# Minibinder variants against UPF0301 protein Deipe_0552

The target was UPF0301 protein Deipe_0552.

Target sequence: MTAPLTYLVASPHMVGTMFERAVVLLLEHSANGAMGLIVNLQTEMPIGELLAIAEGRTDHAFLGGPVEPQVGWCLYETPTGKPGELRLAATLHVTSGLEVLQEVLEQGGEFMLLLGYAGWSAGQLELETRAGSWVFLEAGPELALQIPAEERWDKAWELLGVDPHSLASGGAQA

Starting binder sequence: MTQKQYRILLKFLKLIARLDKNRGSFEAKFSNGEIVIVDANNKSLDKFYDKYLKYQEKKPDKKFIFISFIG

The two are predicted to dock like this:
Amino acid sequence: MTAPLTYLVASPHMVGTMFERAVVLLLEHSANGAMGLIVNLQTEMPIGELLAIAEGRTDHAFLGGPVEPQVGWCLYETPTGKPGELRLAATLHVTSGLEVLQEVLEQGGEFMLLLGYAGWSAGQLELETRAGSWVFLEAGPELALQIPAEERWDKAWELLGVDPHSLASGGAQA
Amino acid sequence: MTQKQYRILLKFLKLIARLDKNRGSFEAKFSNGEIVIVDANNKSLDKFYDKYLKYQEKKPDKKFIFISFIG
Repeated sequence: MTAPLTYLVASPHMVGTMFERAVVLLLEHSANGAMGLIVNLQTEMPIGELLAIAEGRTDHAFLGGPVEPQVGWCLYETPTGKPGELRLAATLHVTSGLEVLQEVLEQGGEFMLLLGYAGWSAGQLELETRAGSWVFLEAGPELALQIPAEERWDKAWELLGVDPHSLASGGAQA
Repeated sequence: MTQKQYRILLKFLKLIARLDKNRGSFEAKFSNGEIVIVDANNKSLDKFYDKYLKYQEKKPDKKFIFISFIG
């Protein structure tokens, strides 16, 4: 459970799309496709306006992706021990359950509420990566949660050790 | 989902539409099997909300199932 997590880092090729400067935490990647959450697309919507259980909270919701934005996800640091909690790392967990979310809000700690997710059909992520849209990054959980959202894309490229704009001008990366 | 939650959903659909400048569509499904394609712009999304999501509690045979941006 201490293995690094996999992220997709949007190249500058993605300018003009909703994935411009996106950092995606991959939750699933198989022959059947891929699924992930955009972890740095923070909106101006306070979560207290979205959910009754979050009344009075001013934390801003994230757009996790364009698929099913009516479905909520929570990424959070401190485990609840409740059913419906998936551990991604020692300091990163995910749930889509309201009972778990309620405990996350009550216990305190770092968390993000995200609406929707990003999905790729079979073979689609591989094609987009060969076209230069994404670079895979293996990194710790802090990139998804504890590092400030607005710093995540730049930090991701720093961890990759390359200038993103030189890659976009130099051709596709696979 | 409550009507307040459907209005919030509309706000997020509009956000998605604004963020993707390549013009796209949403696909929505309802419990009666109906599939609705909605252009990703504010005008089309407002019409979709008014026709399909507003007063959902009065449409038990046509319940909203999901919506996704399809590019």

All structures were predicted, and each mutation's effect on binding was computed from them rather than measured.

## I67V

The first step, I67V in binder strand 3, came out far behind the starting design in the prediction. Ile67 had made a backbone hydrogen bond with target Glu68, and the variant could not be placed reliably on the target. Valine can make the same bond, so this contact did not explain the loss.

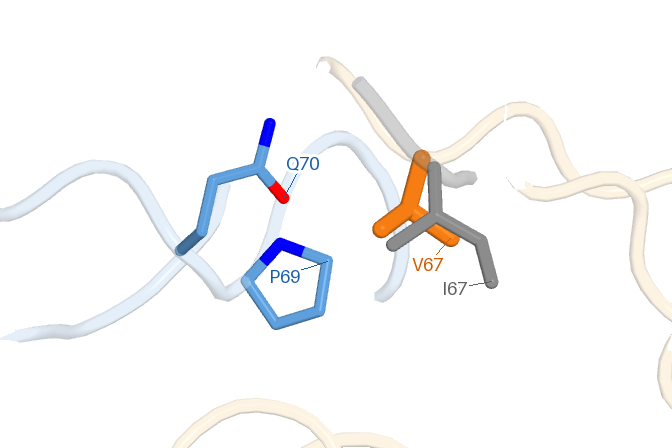
I67V overlaid on the earlier design's pose, with the old side chain in gray, the new one in orange, and target Pro69 and Gln70 in blue. Only one of the repeated predictions is pictured each time, with dashes for its possible hydrogen bonds; the description keeps to bonds found in a majority of the models.

## I16V

Predicted binding was much weaker with I16V in helix 1. Binder Ile16 had rested against target Leu63, Pro66 and Pro69, whereas the variant had no dependable binding mode. Valine, one carbon smaller, may have underfilled this nonpolar patch.

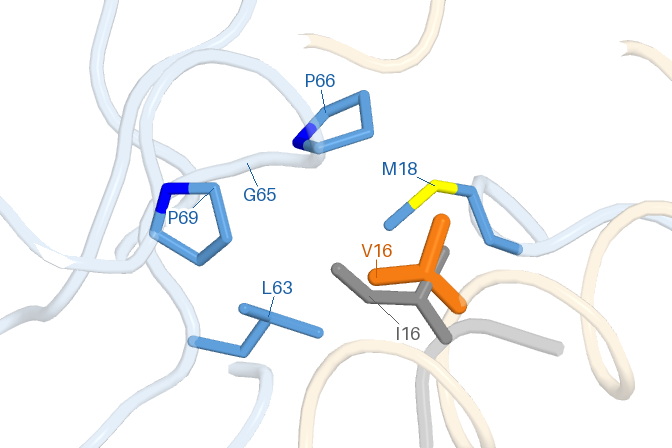
I16V beside target Met18, Leu63, Pro66 and Pro69.

## L9Y

The calculation strongly disfavored L9Y, also in helix 1. Binder Leu9 had lain against target Pro69 and Gln70. With tyrosine the placement became uncertain, perhaps because the larger, rigid ring did not fit there.

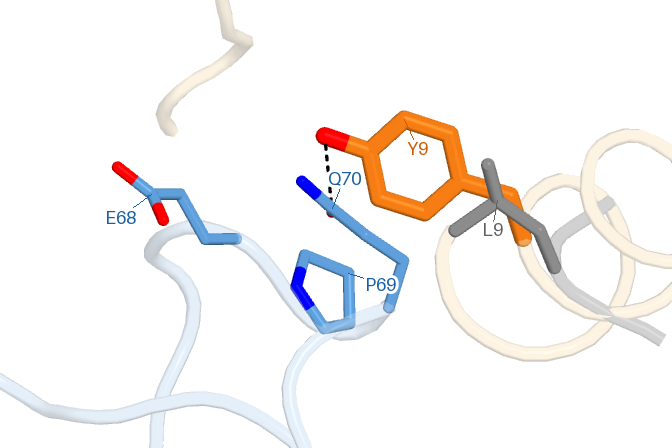
L9Y near target Glu68, Pro69 and Gln70.

## I67H

I67H fell far behind the starting design in the prediction. No trustworthy complex remained in which to assess the backbone bond to target Glu68. Histidine suits strands less well than isoleucine, but valine suits them and had also fared badly, suggesting a need for something more specific to isoleucine.

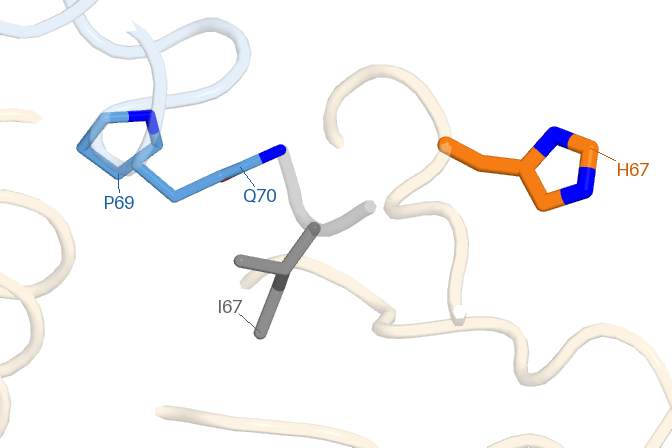
I67H superimposed on the earlier design's pose, with target Pro69 and Gln70.

## D20N

D20N, at the end of helix 1, made predicted binding much stronger, and this variant became the current lead. Binder Asp20 had only grazed target Gly16, Thr17 and Met18. Asn20 settled against Met18, although binder Lys21 lost its backbone hydrogen bond to target Gly16. Asparagine is similar in size but neutral, so it probably cost less to draw out of water and against this uncharged loop.

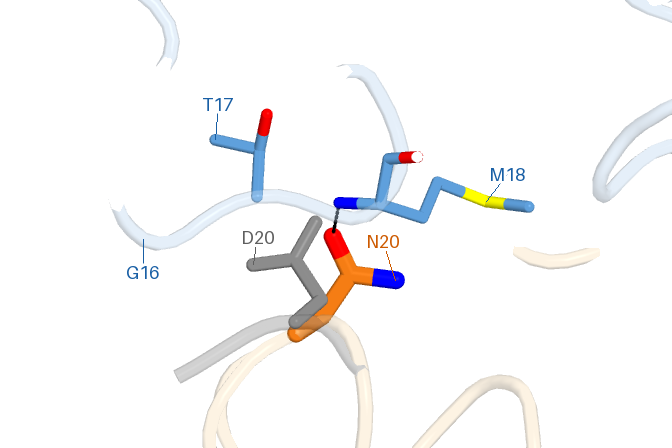
D20N alongside target Gly16, Thr17 and Met18.

## L9Y with Asn20 present

Repeated on the current lead, L9Y was again heavily disfavored by the calculation. The fit of binder Leu9 against target Pro69 and Gln70 gave way to an ill-defined complex, so Asn20 had not made tyrosine tolerable.

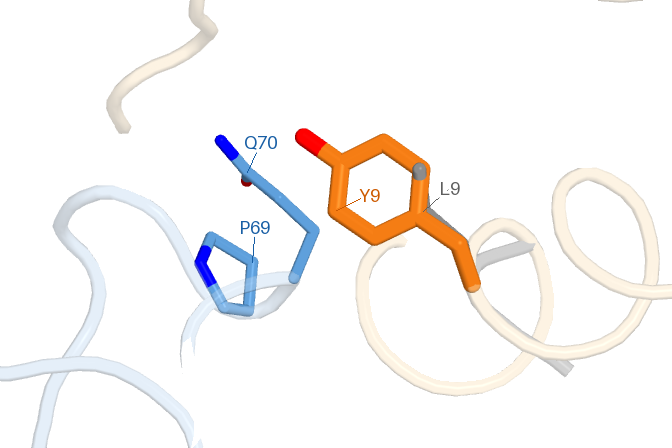
L9Y next to target Pro69 and Gln70.

## F69Y

F69Y in strand 3 came out ahead in the prediction and was carried forward. Both residues leaned on target Pro66 and formed a backbone hydrogen bond with it. Aromatic rings stack well on proline, but the unchanged contacts did not reveal what the hydroxyl added.

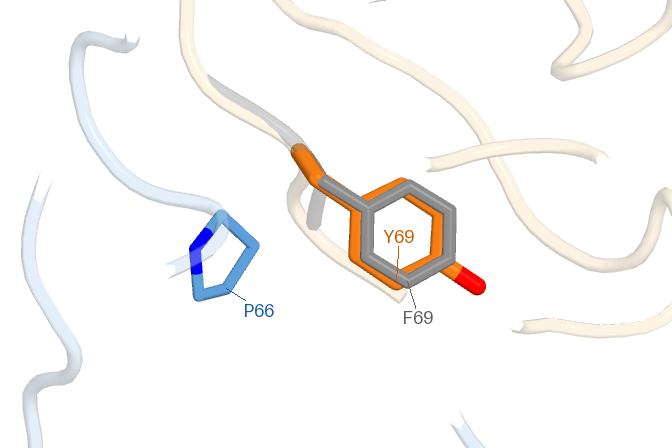
F69Y with target Pro66.

## N20F and S68D

Combining N20F with S68D left predicted binding far weaker. In the current lead, binder Asn20 touched target Met18 and hydrogen-bonded to its backbone, while binder Ser68 touched target Val67 and bonded to the Glu68 backbone. The double mutant had no reliable position. A bulky ring by the loop or an acid near Glu68 could have been responsible, but this step did not separate them.

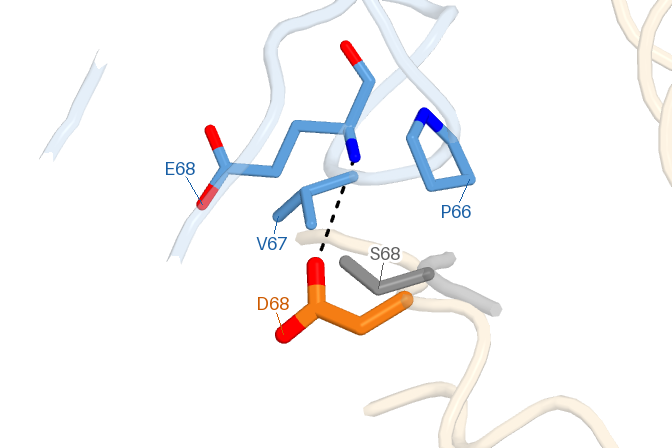
S68D beside target Pro66, Val67 and Glu68.

## I16F

I16F finished far behind the current lead in the prediction. Binder Ile16 had fitted among target Leu63, Pro66 and Pro69, and phenylalanine yielded no convincing complex. Together with the valine result, this suggested a site with little tolerance for smaller or larger side chains.

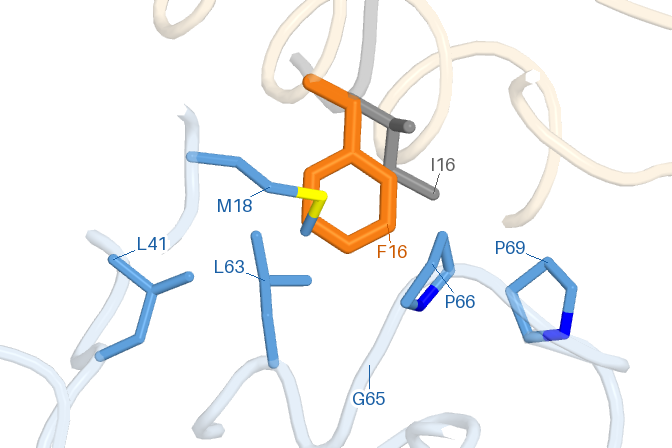
I16F among target Met18, Leu41, Leu63, Pro66 and Pro69.

## K21G and F66S

The calculation favored K21G with F66S, and both mutations entered the current lead. In the loop after helix 1, binder Lys21 had rested on target Gly16, which Gly21 scarcely reached. In strand 3, Ser66 kept the contact that Phe66 had made with target Glu68. Glycine may have eased the turn, and a small polar residue may have suited the acidic neighbor, but neither was tested alone.

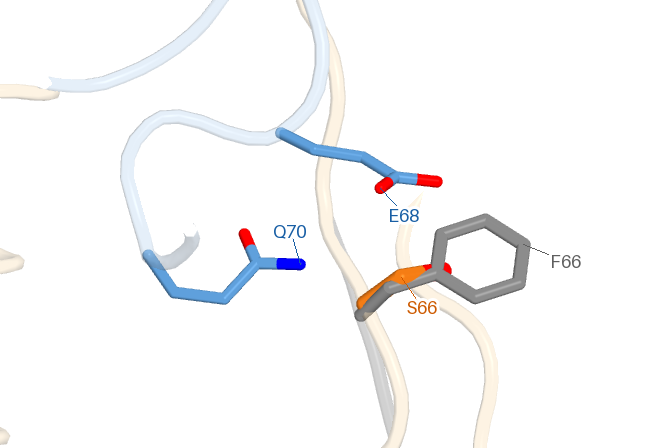
F66S near target Glu68 and Gln70.

## R23M and I67T

Predicted binding was weaker with R23M and I67T. Binder loop residue Arg23 had hydrogen-bonded to the backbone of target Gly16, whereas Met23 made no lasting contact. Binder Thr67 kept the main-chain bonds to target Glu68 and Gln70 and added contact with Pro69. The lost arginine bond was a plausible cause, although the sensitivity of position 67 left threonine a suspect too.

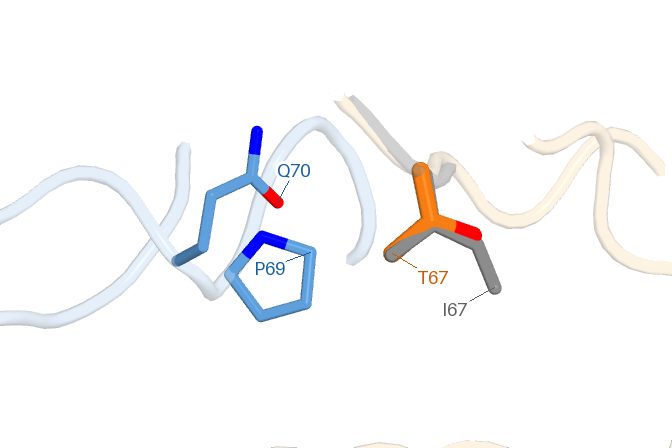
I67T alongside target Pro69 and Gln70.

## N20V and Y69M

The pair N20V and Y69M came out behind in the prediction. Binder Val20 still touched target Met18 but lacked asparagine's hydrogen bond, while binder Met69 retained the packing and backbone bond with target Pro66. Elsewhere, binder Ile16 lost contact with target Met18, and binder Arg23 lost its bond to target Gly16. A looser hold on that loop, the missing aromatic ring, or both may have mattered.

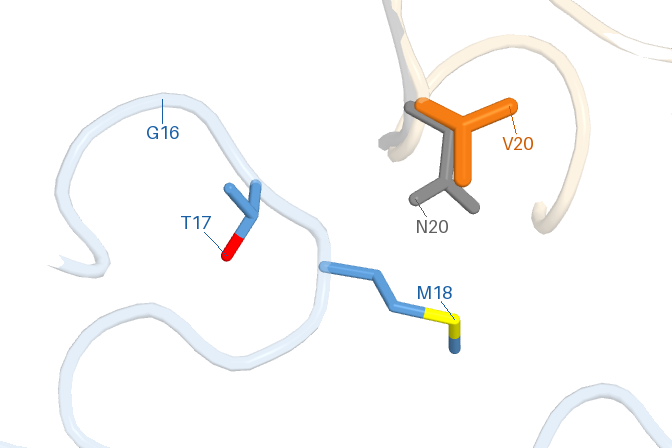
N20V next to target Gly16, Thr17 and Met18.

## F64E and S68I

F64E with S68I was strongly disfavored by the calculation. Binder loop residue Phe64 had lain against target Gln70, and Glu64 found no stable partner. Binder Ile68 stayed on target Val67 but lacked the hydroxyl that had bonded to the target Glu68 backbone. New hydrogen bonds, from the binder's Ile65 backbone to target Gln70 and from binder Ser66 to target Glu68 in place of packing, did not compensate. Either mutation could have caused the decline.

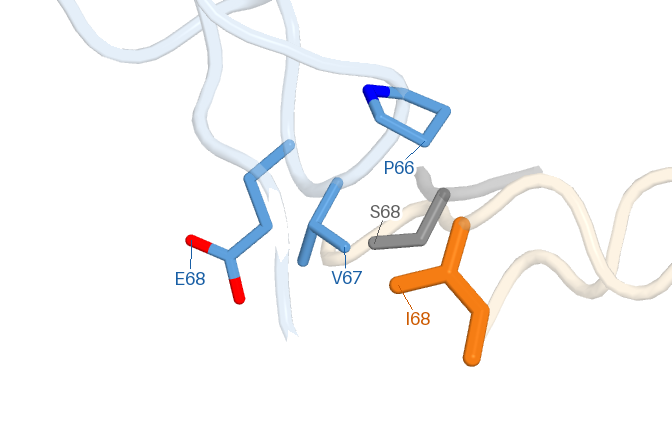
S68I with target Pro66, Val67 and Glu68.

## F12I and N20M

F12I plus N20M was about level with the current lead in the prediction and was not kept. In helix 1, Ile12 preserved Phe12's contacts with target Met45 and Leu115 but exchanged Thr43 for Pro69. Binder Met20 lay against target Thr17 and Met18 without asparagine's hydrogen bond, and binder Ile16 lost touch with Met18. The new packing may have offset these losses.

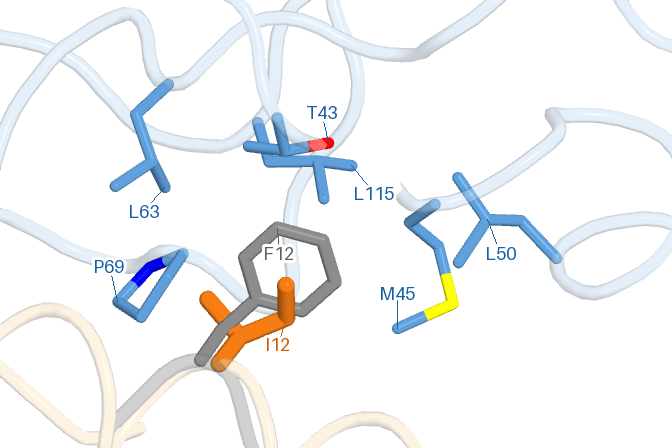
F12I among target Thr43, Met45, Pro69 and Leu115.

## F12I

On its own, F12I left predicted binding essentially unchanged, and Phe12 stayed. Ile12 again traded target Thr43 for Pro69, while binder Lys11 gained contact with target Met45 and binder Ile16 lost target Pro66. This largely nonpolar patch appeared to accept either side chain. The result also implied that N20M had been roughly neutral, so removing the charge at position 20 probably mattered more than asparagine's hydrogen bond.

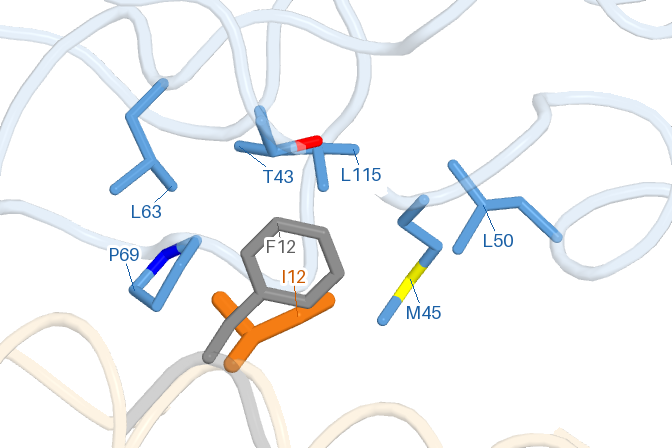
F12I with target Thr43, Met45, Leu50, Leu63, Pro69 and Leu115.

## I65V

The calculation showed no clear preference for I65V in strand 3, and the current lead stood. Both side chains merely brushed target Gln70, so the removed methyl group seemed to contribute little to the interface.

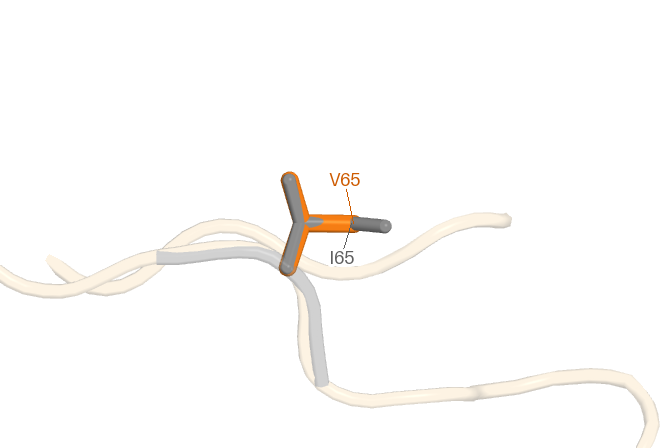
I65V, with no target residue close enough to be drawn.

## Q5E

Predicted binding was about the same with Q5E in helix 1, which was not adopted. Glutamine and glutamate each made only marginal contact with target Leu50, so the added charge probably remained in solvent.

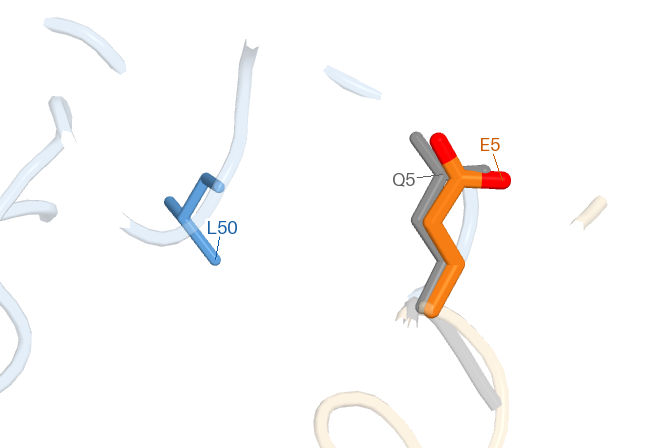
Q5E near target Leu50.

## The design with D20N, K21G, F66S and F69Y

The best design of the series carried these four mutations. It came out far ahead of the start in the prediction, with a confidently modelled interface.

Final binder sequence: MTQKQYRILLKFLKLIARLNGNRGSFEAKFSNGEIVIVDANNKSLDKFYDKYLKYQEKKPDKKFISISYIG

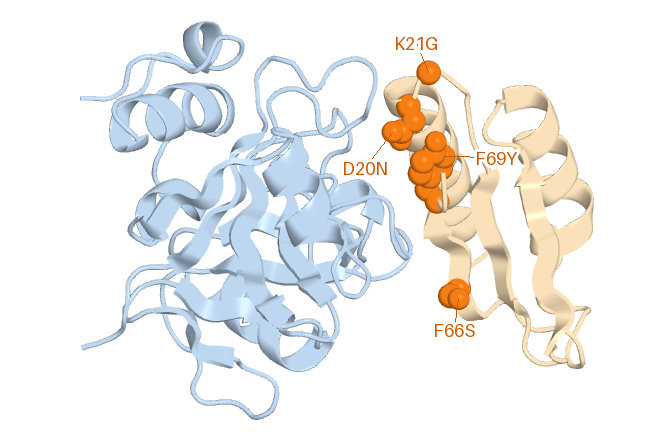
The whole final complex, with the target in pale blue, the binder in pale orange and the side chains that differ from the start as orange spheres.

## What the predictions favored against this target

The predictions favored a hydrophobic helix face alongside a strand paired with the target's backbone. On the helix, binder Ile8, Leu9, Phe12, Leu15, Ile16 and Leu19 covered a surface that included target Met18, Leu41, Met45, Leu50, Leu63, Pro69 and Leu115. Position 16 preferred isoleucine to valine or phenylalanine, and position 9 preferred leucine to tyrosine, whereas position 12 accepted phenylalanine or isoleucine. Facing the target's Gly16 to Met18 loop, binder position 20 did best with neutral asparagine or methionine, and binder Arg23 supplied a nearby hydrogen bond.

On the strand, the favored arrangement was binder Ile67, Ser68 and Tyr69, hydrogen-bonded along target Pro66 to Gln70, with binder Phe64 resting on Gln70. Binder Gly21 and Ser66 were favored as a pair, and peripheral positions 5 and 65 tolerated the similarly sized residues tried.

The calculations argued most directly against aspartate at binder position 20, tyrosine at 9, resizing Ile16, and valine or histidine at 67. Replacing Arg23, Phe64, Ser68 or Tyr69 as part of a double mutation also weakened predicted binding, although the individual costs remained unresolved.